Substitutions in a minibinder against an IclR family regulator

The starting design was a 66-residue minibinder, modelled against an IclR family transcriptional regulator from Actinomycetes, or possibly one domain of it. Nothing here was measured: every structure and outcome was computed.

Target sequence: MGDVHCMVVVDRLDSSHAVRTFHQIGDTSPLHATSVGRAVLTHLSRAEVDEVVAGGLKRFGDTTITDPDALRADLAEVRWHGYALNINQYRPGVCAVAAPILDEDGTPLAALAVSLPDSRLDTGRLPELGRQVAAAAQEITSRRLG

Starting design: MTRTVEIRRPDSDEPVVVTLSDIDADFVEVAVLFSPRNVLYVPLHDDGDDTVIYVDGGNGRVVFRR

A model of the two together, with the target as the first chain:
Amino acid sequence: MGDVHCMVVVDRLDSSHAVRTFHQIGDTSPLHATSVGRAVLTHLSRAEVDEVVAGGLKRFGDTTITDPDALRADLAEVRWHGYALNINQYRPGVCAVAAPILDEDGTPLAALAVSLPDSRLDTGRLPELGRQVAAAAQEITSRRLG
Amino acid sequence: MTRTVEIRRPDSDEPVVVTLSDIDADFVEVAVLFSPRNVLYVPLHDDGDDTVIYVDGGNGRVVFRR
Repeated sequence: MGDVHCMVVVDRLDSSHAVRTFHQIGDTSPLHATSVGRAVLTHLSRAEVDEVVAGGLKRFGDTTITDPDALRADLAEVRWHGYALNINQYRPGVCAVAAPILDEDGTPLAALAVSLPDSRLDTGRLPELGRQVAAAAQEITSRRLG
Repeated sequence: MTRTVEIRRPDSDEPVVVTLSDIDADFVEVAVLFSPRNVLYVPLHDDGDDTVIYVDGGNGRVVFRR
């Protein structure tokens, strides 16, 4: 079965009926190319990150991170801010922000994400949305730690 | 508006409870990590149906199960 790492969508709340979505429950996505993936990848061990890099950083669009050094630099930013941004990196026209949900040992279990079409993207407001998602994810993590 | 997802681990009786609420965006989403060290299951809401996503990265499995 090899050393496959990916994210699996388990639930989704749609706040707009006008937006067509391609994410279905059970869909998988790569760790390096998605906000949910990089949100957890930055909390994985160095050996696990090396496994993901060794498996190849497939390009899904013009802005996908496909250089290992660029990925590691991005993961440091994600670790520092507590959230990952995805601007057209996996699907054209889709932007997302995600933050990790960790267990009591700091091991990543999941990621909480929000997404929107890039036509609604206000890059000046992305950091605030990132902080909001990170705060929500951290509340989930900390609620189990007492 | 709120919605709750439970992520259960086989060796723990305490689920991780994720609440999706109050974020101004088109979609709010939860995804779980599939990795060689993860065994998780997530009961899904359905009309009286116990559908579960089962993730067993050590055996390379992701299963939609009732």

The binder's third strand, D26 to L33, lay between two target segments, making backbone hydrogen bonds with C6 to S15 on one side and L109 to S115 on the other. Its second strand reached target I101 and I140, and its later strands covered target V8, V10 and I25. Each design below was compared with the working design, the best up to that point. Substitutions always refer to the binder, and target residues are labelled as such.

1. F27V/I53Y altered F27, which lay against target D14, T21 and S115, and I53, which touched target V10 and I25. The design ranked better and became the working design. V27 kept the backbone bond to target S115 and met target R12 and F22, while Y53 only grazed the target. Valine's preference for strands may have helped, though neither substitution was tested alone.

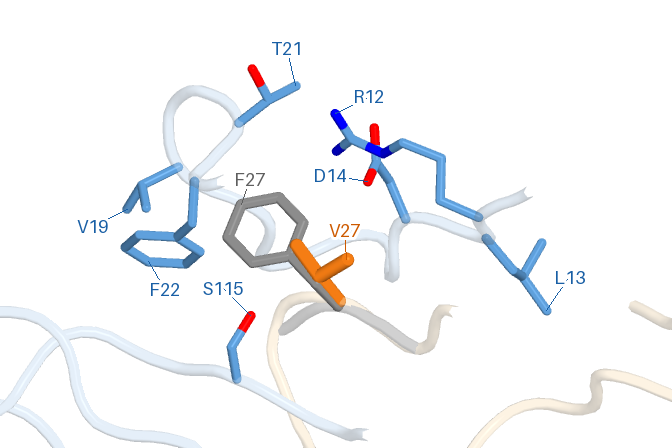
F27V near target R12, F22 and S115, with the old side chain gray, the new one orange and target residues blue. Each close-up shows one of several predicted models, with close polar atoms joined by dashes; some don't hold up in repeat predictions, and the text doesn't count them.

2. V16I enlarged a second-strand residue that rested on target L109. Predicted affinity fell, and the substitution was dropped. I16 touched target R143 instead, and binder L20 lost target D11. The extra carbon may have been awkward in this pose.

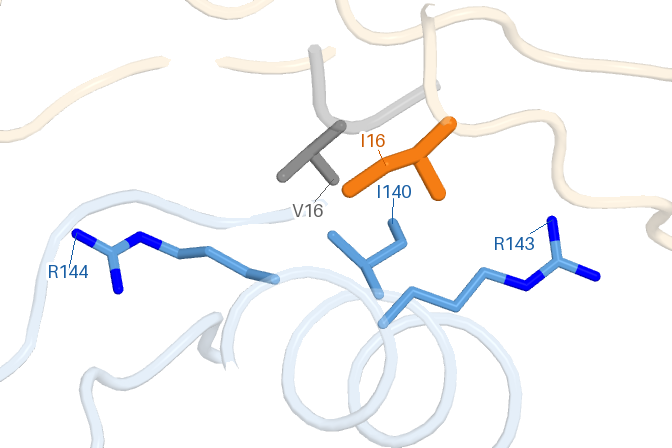
V16I near target I140, R143 and R144, with the old binder laid onto the new pose.

3. R3N/V30M/F64T changed R3, salt-bridged to target D11; V30, backbone-bonded to target V10 and D11; and F64, which touched target G26. The design ranked far worse and was discarded. It could not be placed reliably on the target, so the lost charge, the longer central side chain and the missing ring all remained possible causes.

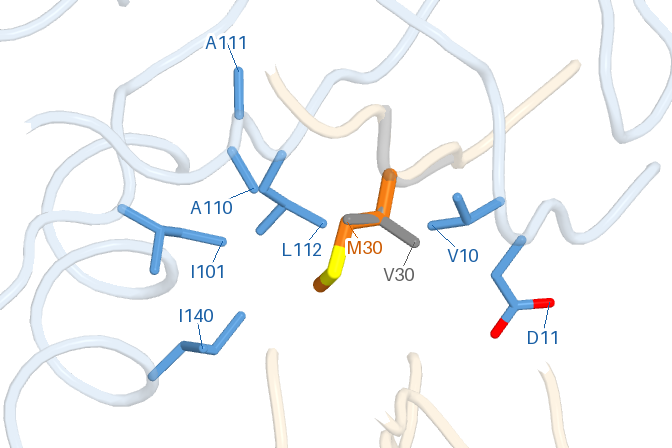
V30M near target V10, D11, A110 and L112.

4. P43S replaced a fourth-strand proline that had no lasting contact with the target. This was predicted to be helpful and was kept. S43 only brushed target D11, but the pose shifted: binder I7 and V16 reached target I140, and I7 also met target L145, while salt bridges to target D11 and D103 disappeared. Restoring the backbone NH that proline lacks may have let the strand settle differently.

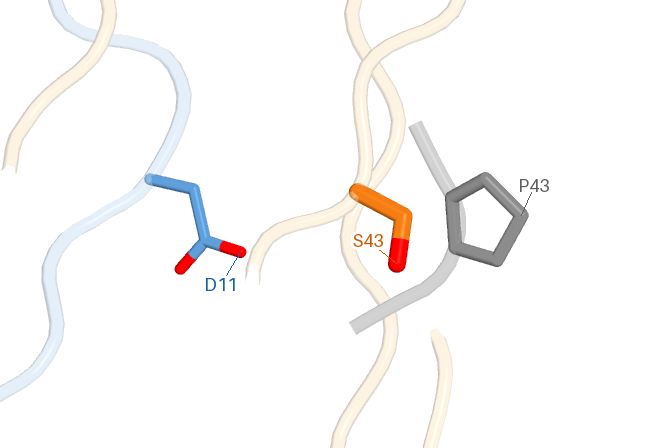
P43S near target D11, with the old binder laid onto the new pose.

5. V32I lengthened a residue that touched target V10 and was backbone-bonded to target V8. The substitution was predicted to be harmless but no improvement, and was not kept. I32 retained the backbone bond while binder Y53 took up contact with target V10, suggesting that this side chain was not essential there.

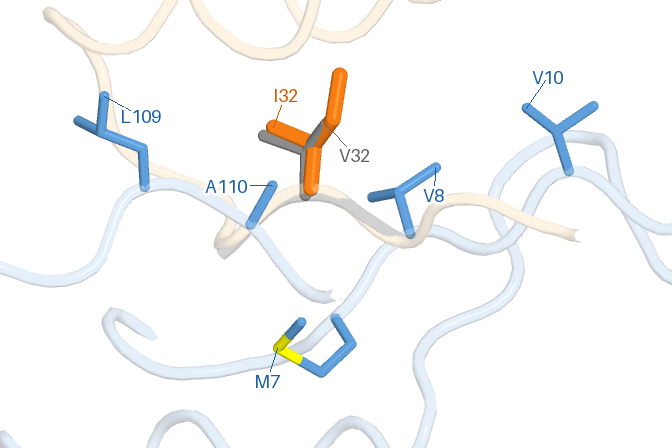
V32I near target V8, V10 and A110.

6. E29S/S35R changed E29, which lay against target V9 and R12, and S35, a loop residue without a persistent contact. Predicted affinity rose, and both were carried forward. S29 hydrogen-bonded to target D11 and kept its backbone bond to target A113, while R35 formed a salt bridge with target E48. Removing an acid near one target carboxylate and adding a base near another were both plausible gains.

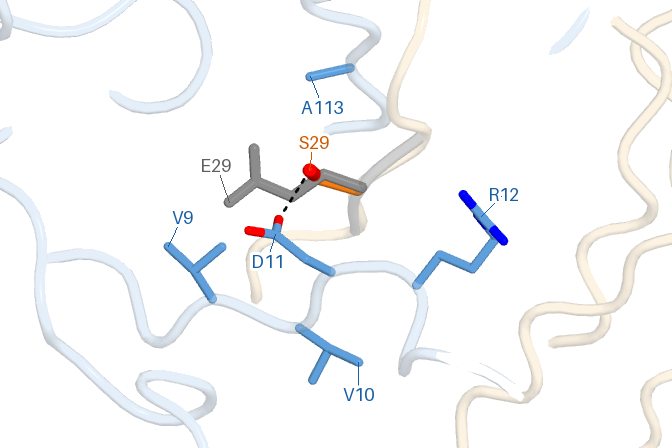
E29S near target V9, D11, R12 and A113.

7. H45V/V55F replaced H45, which had no regular target partner, and V55, which touched target V8. This was a much poorer predicted binder and was set aside. F55 reached target V8 and V10, but the pose moved, and binder I7 and R9 lost target L145. The ring may have lacked room in these surroundings, or losing the histidine may have mattered.

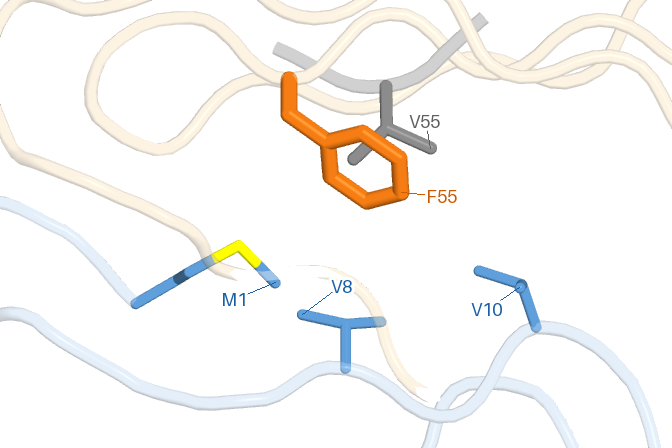
V55F near target V8 and V10, with the old binder laid onto the new pose.

8. V30L/F34K altered V30, backbone-bonded to target V10, and F34, which both touched and backbone-bonded to target C6. The pair was expected to hurt greatly and was dropped. L30 pressed against target V10, and K34 gained a salt bridge to target D3, but binder I7, R9 and V16 all lost target L145. Extra bulk in the paired strand may have displaced those nonpolar contacts, although K34 could have been responsible.

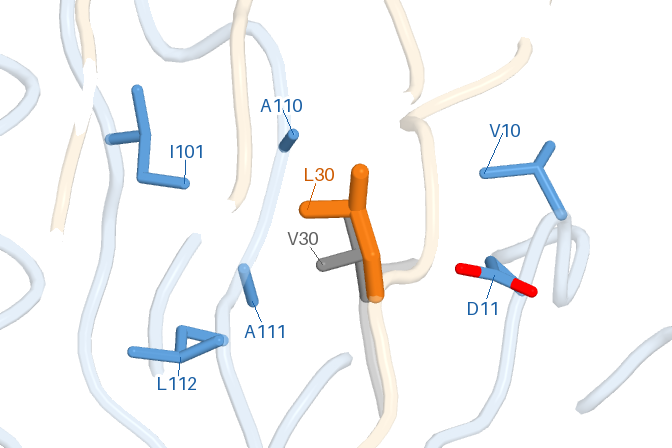
V30L near target V10, D11, A110 and L112.

9. V16I/F34P/R65V changed V16, by now against target I140, R143 and L145; F34, at target C6; and R65, which had no stable contact. The result was a better predicted binder and became the working design. I16 kept valine's partners. P34 gave up the backbone bond but touched target D3, V4, C6 and M7, perhaps fixing the loop in a useful shape. V16I had hurt in design 2, so either the changed pose accommodated it or its companions outweighed it.

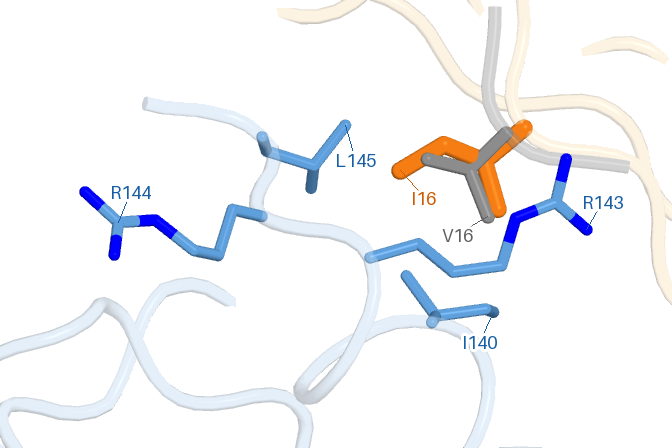
V16I near target I140, R143 and L145.

10. D26H/A31Y/D46R replaced D26, salt-bridged to target R120; A31, against target M7 and V36; and D46, salt-bridged to target R12 but close to the like charge of target D14. The design ranked worse and was not kept. H26 lost its salt bridge, Y31 reached target C6, V8 and A113, and R46 paired with target D11. The missing acid or crowding by tyrosine may have outweighed the new contacts.

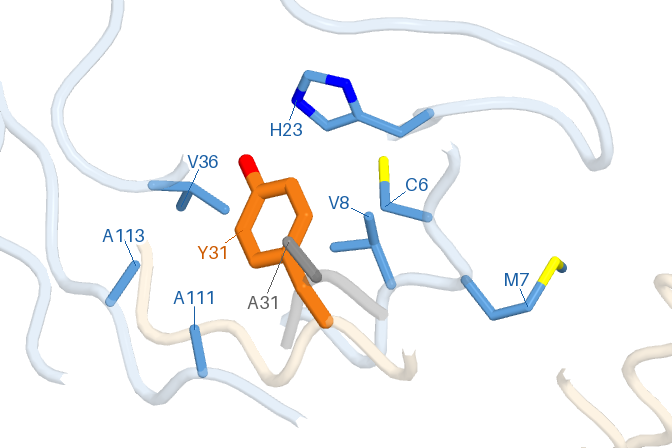
A31Y near target C6, M7, V8, V36 and A113.

11. S21I/V30K changed S21, whose backbone hydrogen-bonded to target Q132, and V30, backbone-bonded to target V10. Predicted affinity fell sharply, and both were discarded. No dependable pose emerged. Burying a lysine would be costly, but the poor results with methionine and leucine suggested a broader need for a short side chain at 30. None of those replacements was tested alone.

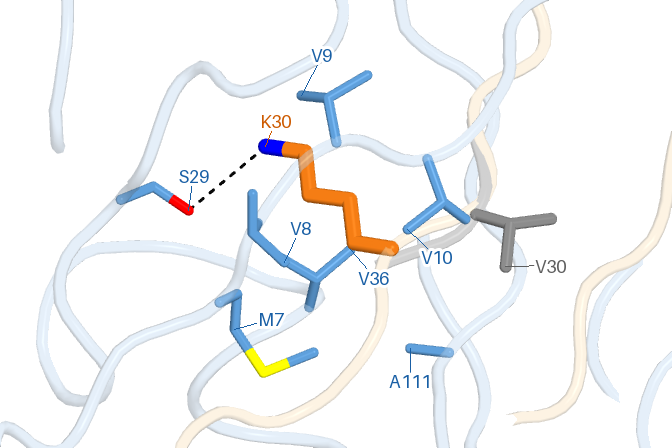
V30K near target M7, V8, V10 and A111.

12. D22S/S29D altered D22, which skimmed target Q132, and S29, hydrogen-bonded to target D11. This was predicted to be harmful and was dropped. S22 remained marginal, while D29 touched target V9 and lost the bond to target D11. As with the earlier glutamate, an acid at 29 may have been unwelcome near that carboxylate.

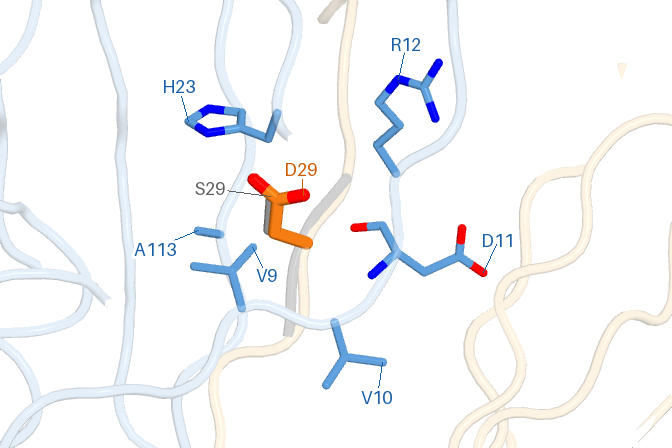
S29D near target V9, D11, R12 and A113.

13. V28I enlarged a third-strand residue that was backbone-bonded to target R12. It ranked worse, so valine stayed. I28 bonded to target L13 instead, and neighbouring binder S29 lost its hydrogen bond to target D11. Even one added carbon seemed enough to disturb the local fit.

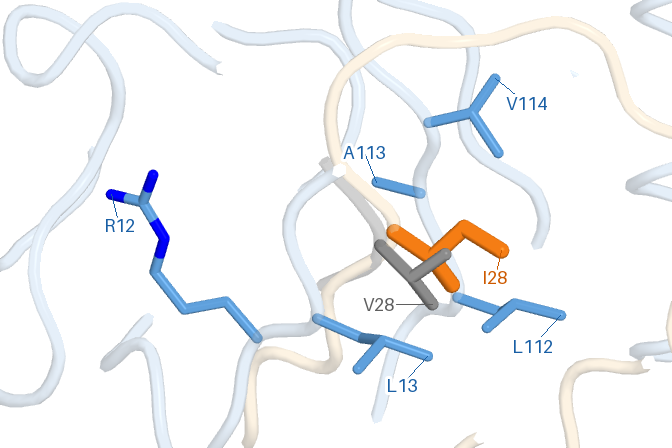
V28I near target R12, L13, L112 and V114.

14. V32A/V55F/V63R changed V32, backbone-bonded to target V8; V55, whose side chain touched the same residue; and V63, which had no consistent contact. The combination was expected to help and became the working design. A32 kept the backbone bond, F55 covered target V8 and V10, and R63 found no partner. Since F55 had also appeared in the much poorer design 7, the smaller A32 may have made room for its ring, though other differences could explain the reversal.

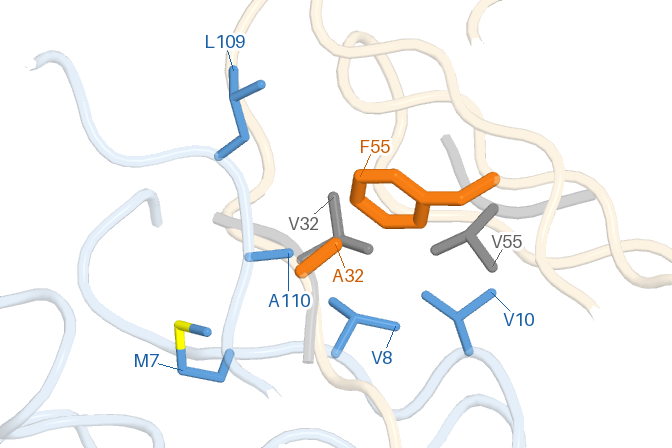
V32A/V55F near target V8, V10 and A110.

15. M1H/T19D/D46E replaced M1 and T19, neither regularly touching the target, and D46, now against target L13. The ranking was essentially unchanged, and the working design stood. H1 and D19 remained unengaged, and E46 kept both the charge and the contact, which probably explained the small effect.

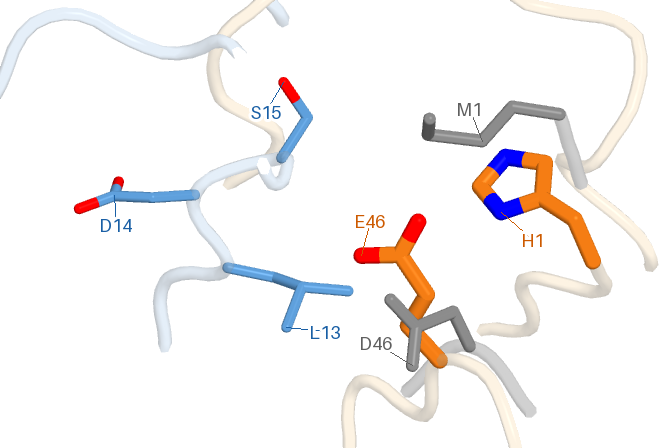
D46E/M1H with target L13, D14 and S15.

16. T51R lengthened a loop residue in glancing contact with target D11. Predicted affinity held about level, and threonine was retained. R51 likewise only grazed target D11, so proximity to an acid did not guarantee a salt bridge.

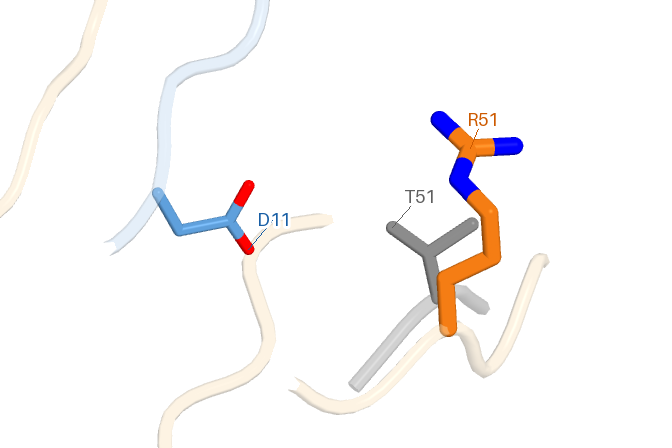
T51R near target D11.

17. S12A removed a hydroxyl from a loop residue with no sustained target contact. It was predicted to be neutral and was not carried forward. A12 was equally uninvolved, consistent with a position outside the interface.

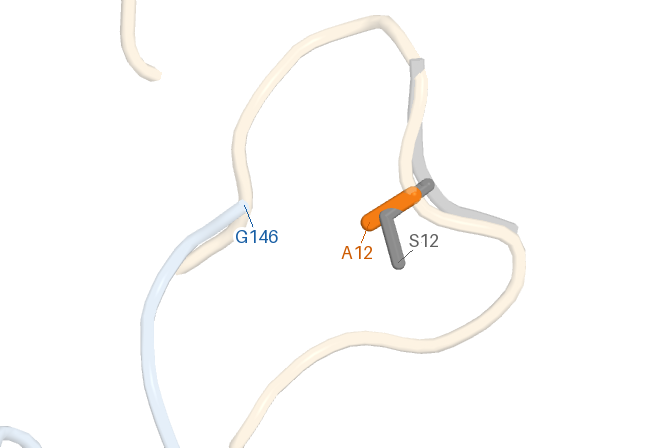
S12A near target G146.

18. V27N/R35Y/N38R altered V27, against target R12; R35, bonded to the backbone of target V4 and salt-bridged to target E48; and N38, bonded to the backbone of target L109. This was a poorer predicted binder and was set aside. N27 added a hydrogen bond to target S115, and R38 traded its hydrogen bond for a salt bridge to target D103, but Y35 made only faint contacts. Losing the arginine's interactions may have cost more than the others supplied.

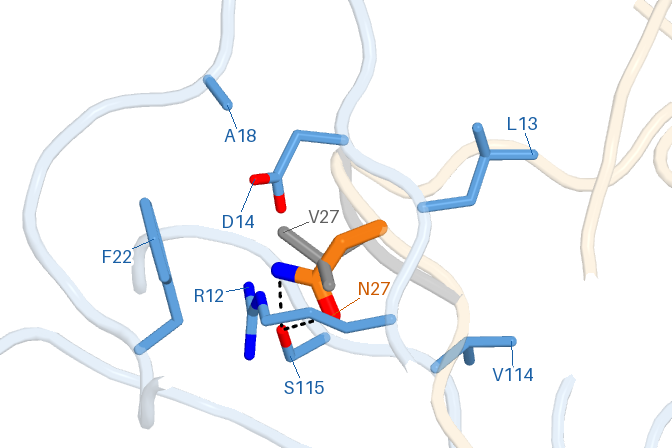
V27N near target R12, D14 and S115.

19. R35A/F55H replaced R35, still engaging target V4 and E48, and F55, over target V8 and V10. The design ranked far worse and was discarded. A35 lost its hold, although binder R37 took over the salt bridge. H55 left target V8 for target V10, D11 and I25, and binder Y53 lost target V10. A polar ring probably suited this nonpolar patch poorly, but its effect could not be separated from the loss of R35.

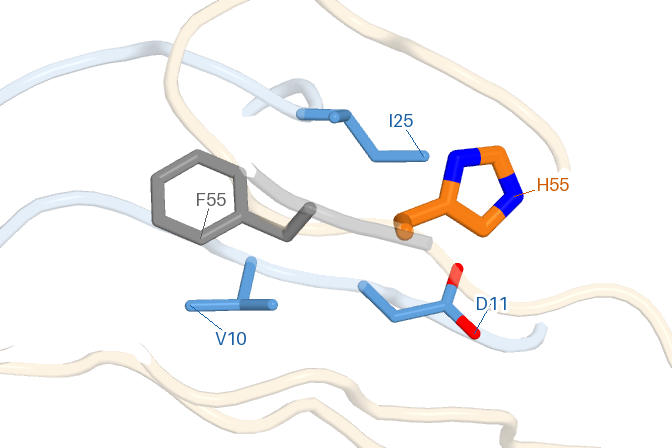
F55H near target V10, D11 and I25, with the old binder laid onto the new pose.

Design 14 was the best overall. It ranked far better than the start, had a confidently predicted interface, and carried V16I/F27V/E29S/V32A/F34P/S35R/P43S/I53Y/V55F/V63R/R65V.

Final design: MTRTVEIRRPDSDEPIVVTLSDIDADVVSVAALPRPRNVLYVSLHDDGDDTVYYFDGGNGRVRFVR

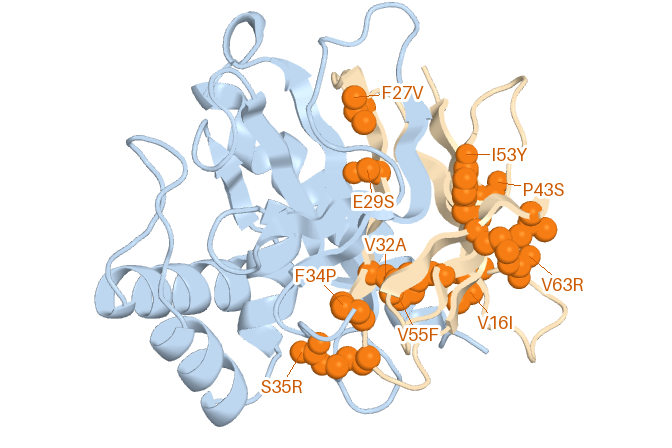
The final complex, with the target pale blue, the binder pale orange and side chains that differ from the start as orange spheres.

For this target, the predictions favored a binder strand at 26 to 33, paired through its backbone with target segments on both sides and carrying compact side chains in the middle: valine at 27, 28 and 30, serine at 29, and alanine at 31 and 32. Around it, they favored nonpolar residues at 7, 16, 18 and 20 against target A136, I140 and L145, and aromatic rings at 53 and 55 over target V8, V10 and I25, with phenylalanine at 55 succeeding only in the design that also had A32. The best design also had an acid at 26 facing target R120, proline at 34, and arginine at 35 facing target E48.

The predictions argued against extra bulk at 28, 30 or 31, an acid at 29, proline at 43, histidine at 55, and giving up the charges at 26 or 35. Of these, only the preferences at 28 and 43 rested on single substitutions; the rest were inferred from combinations.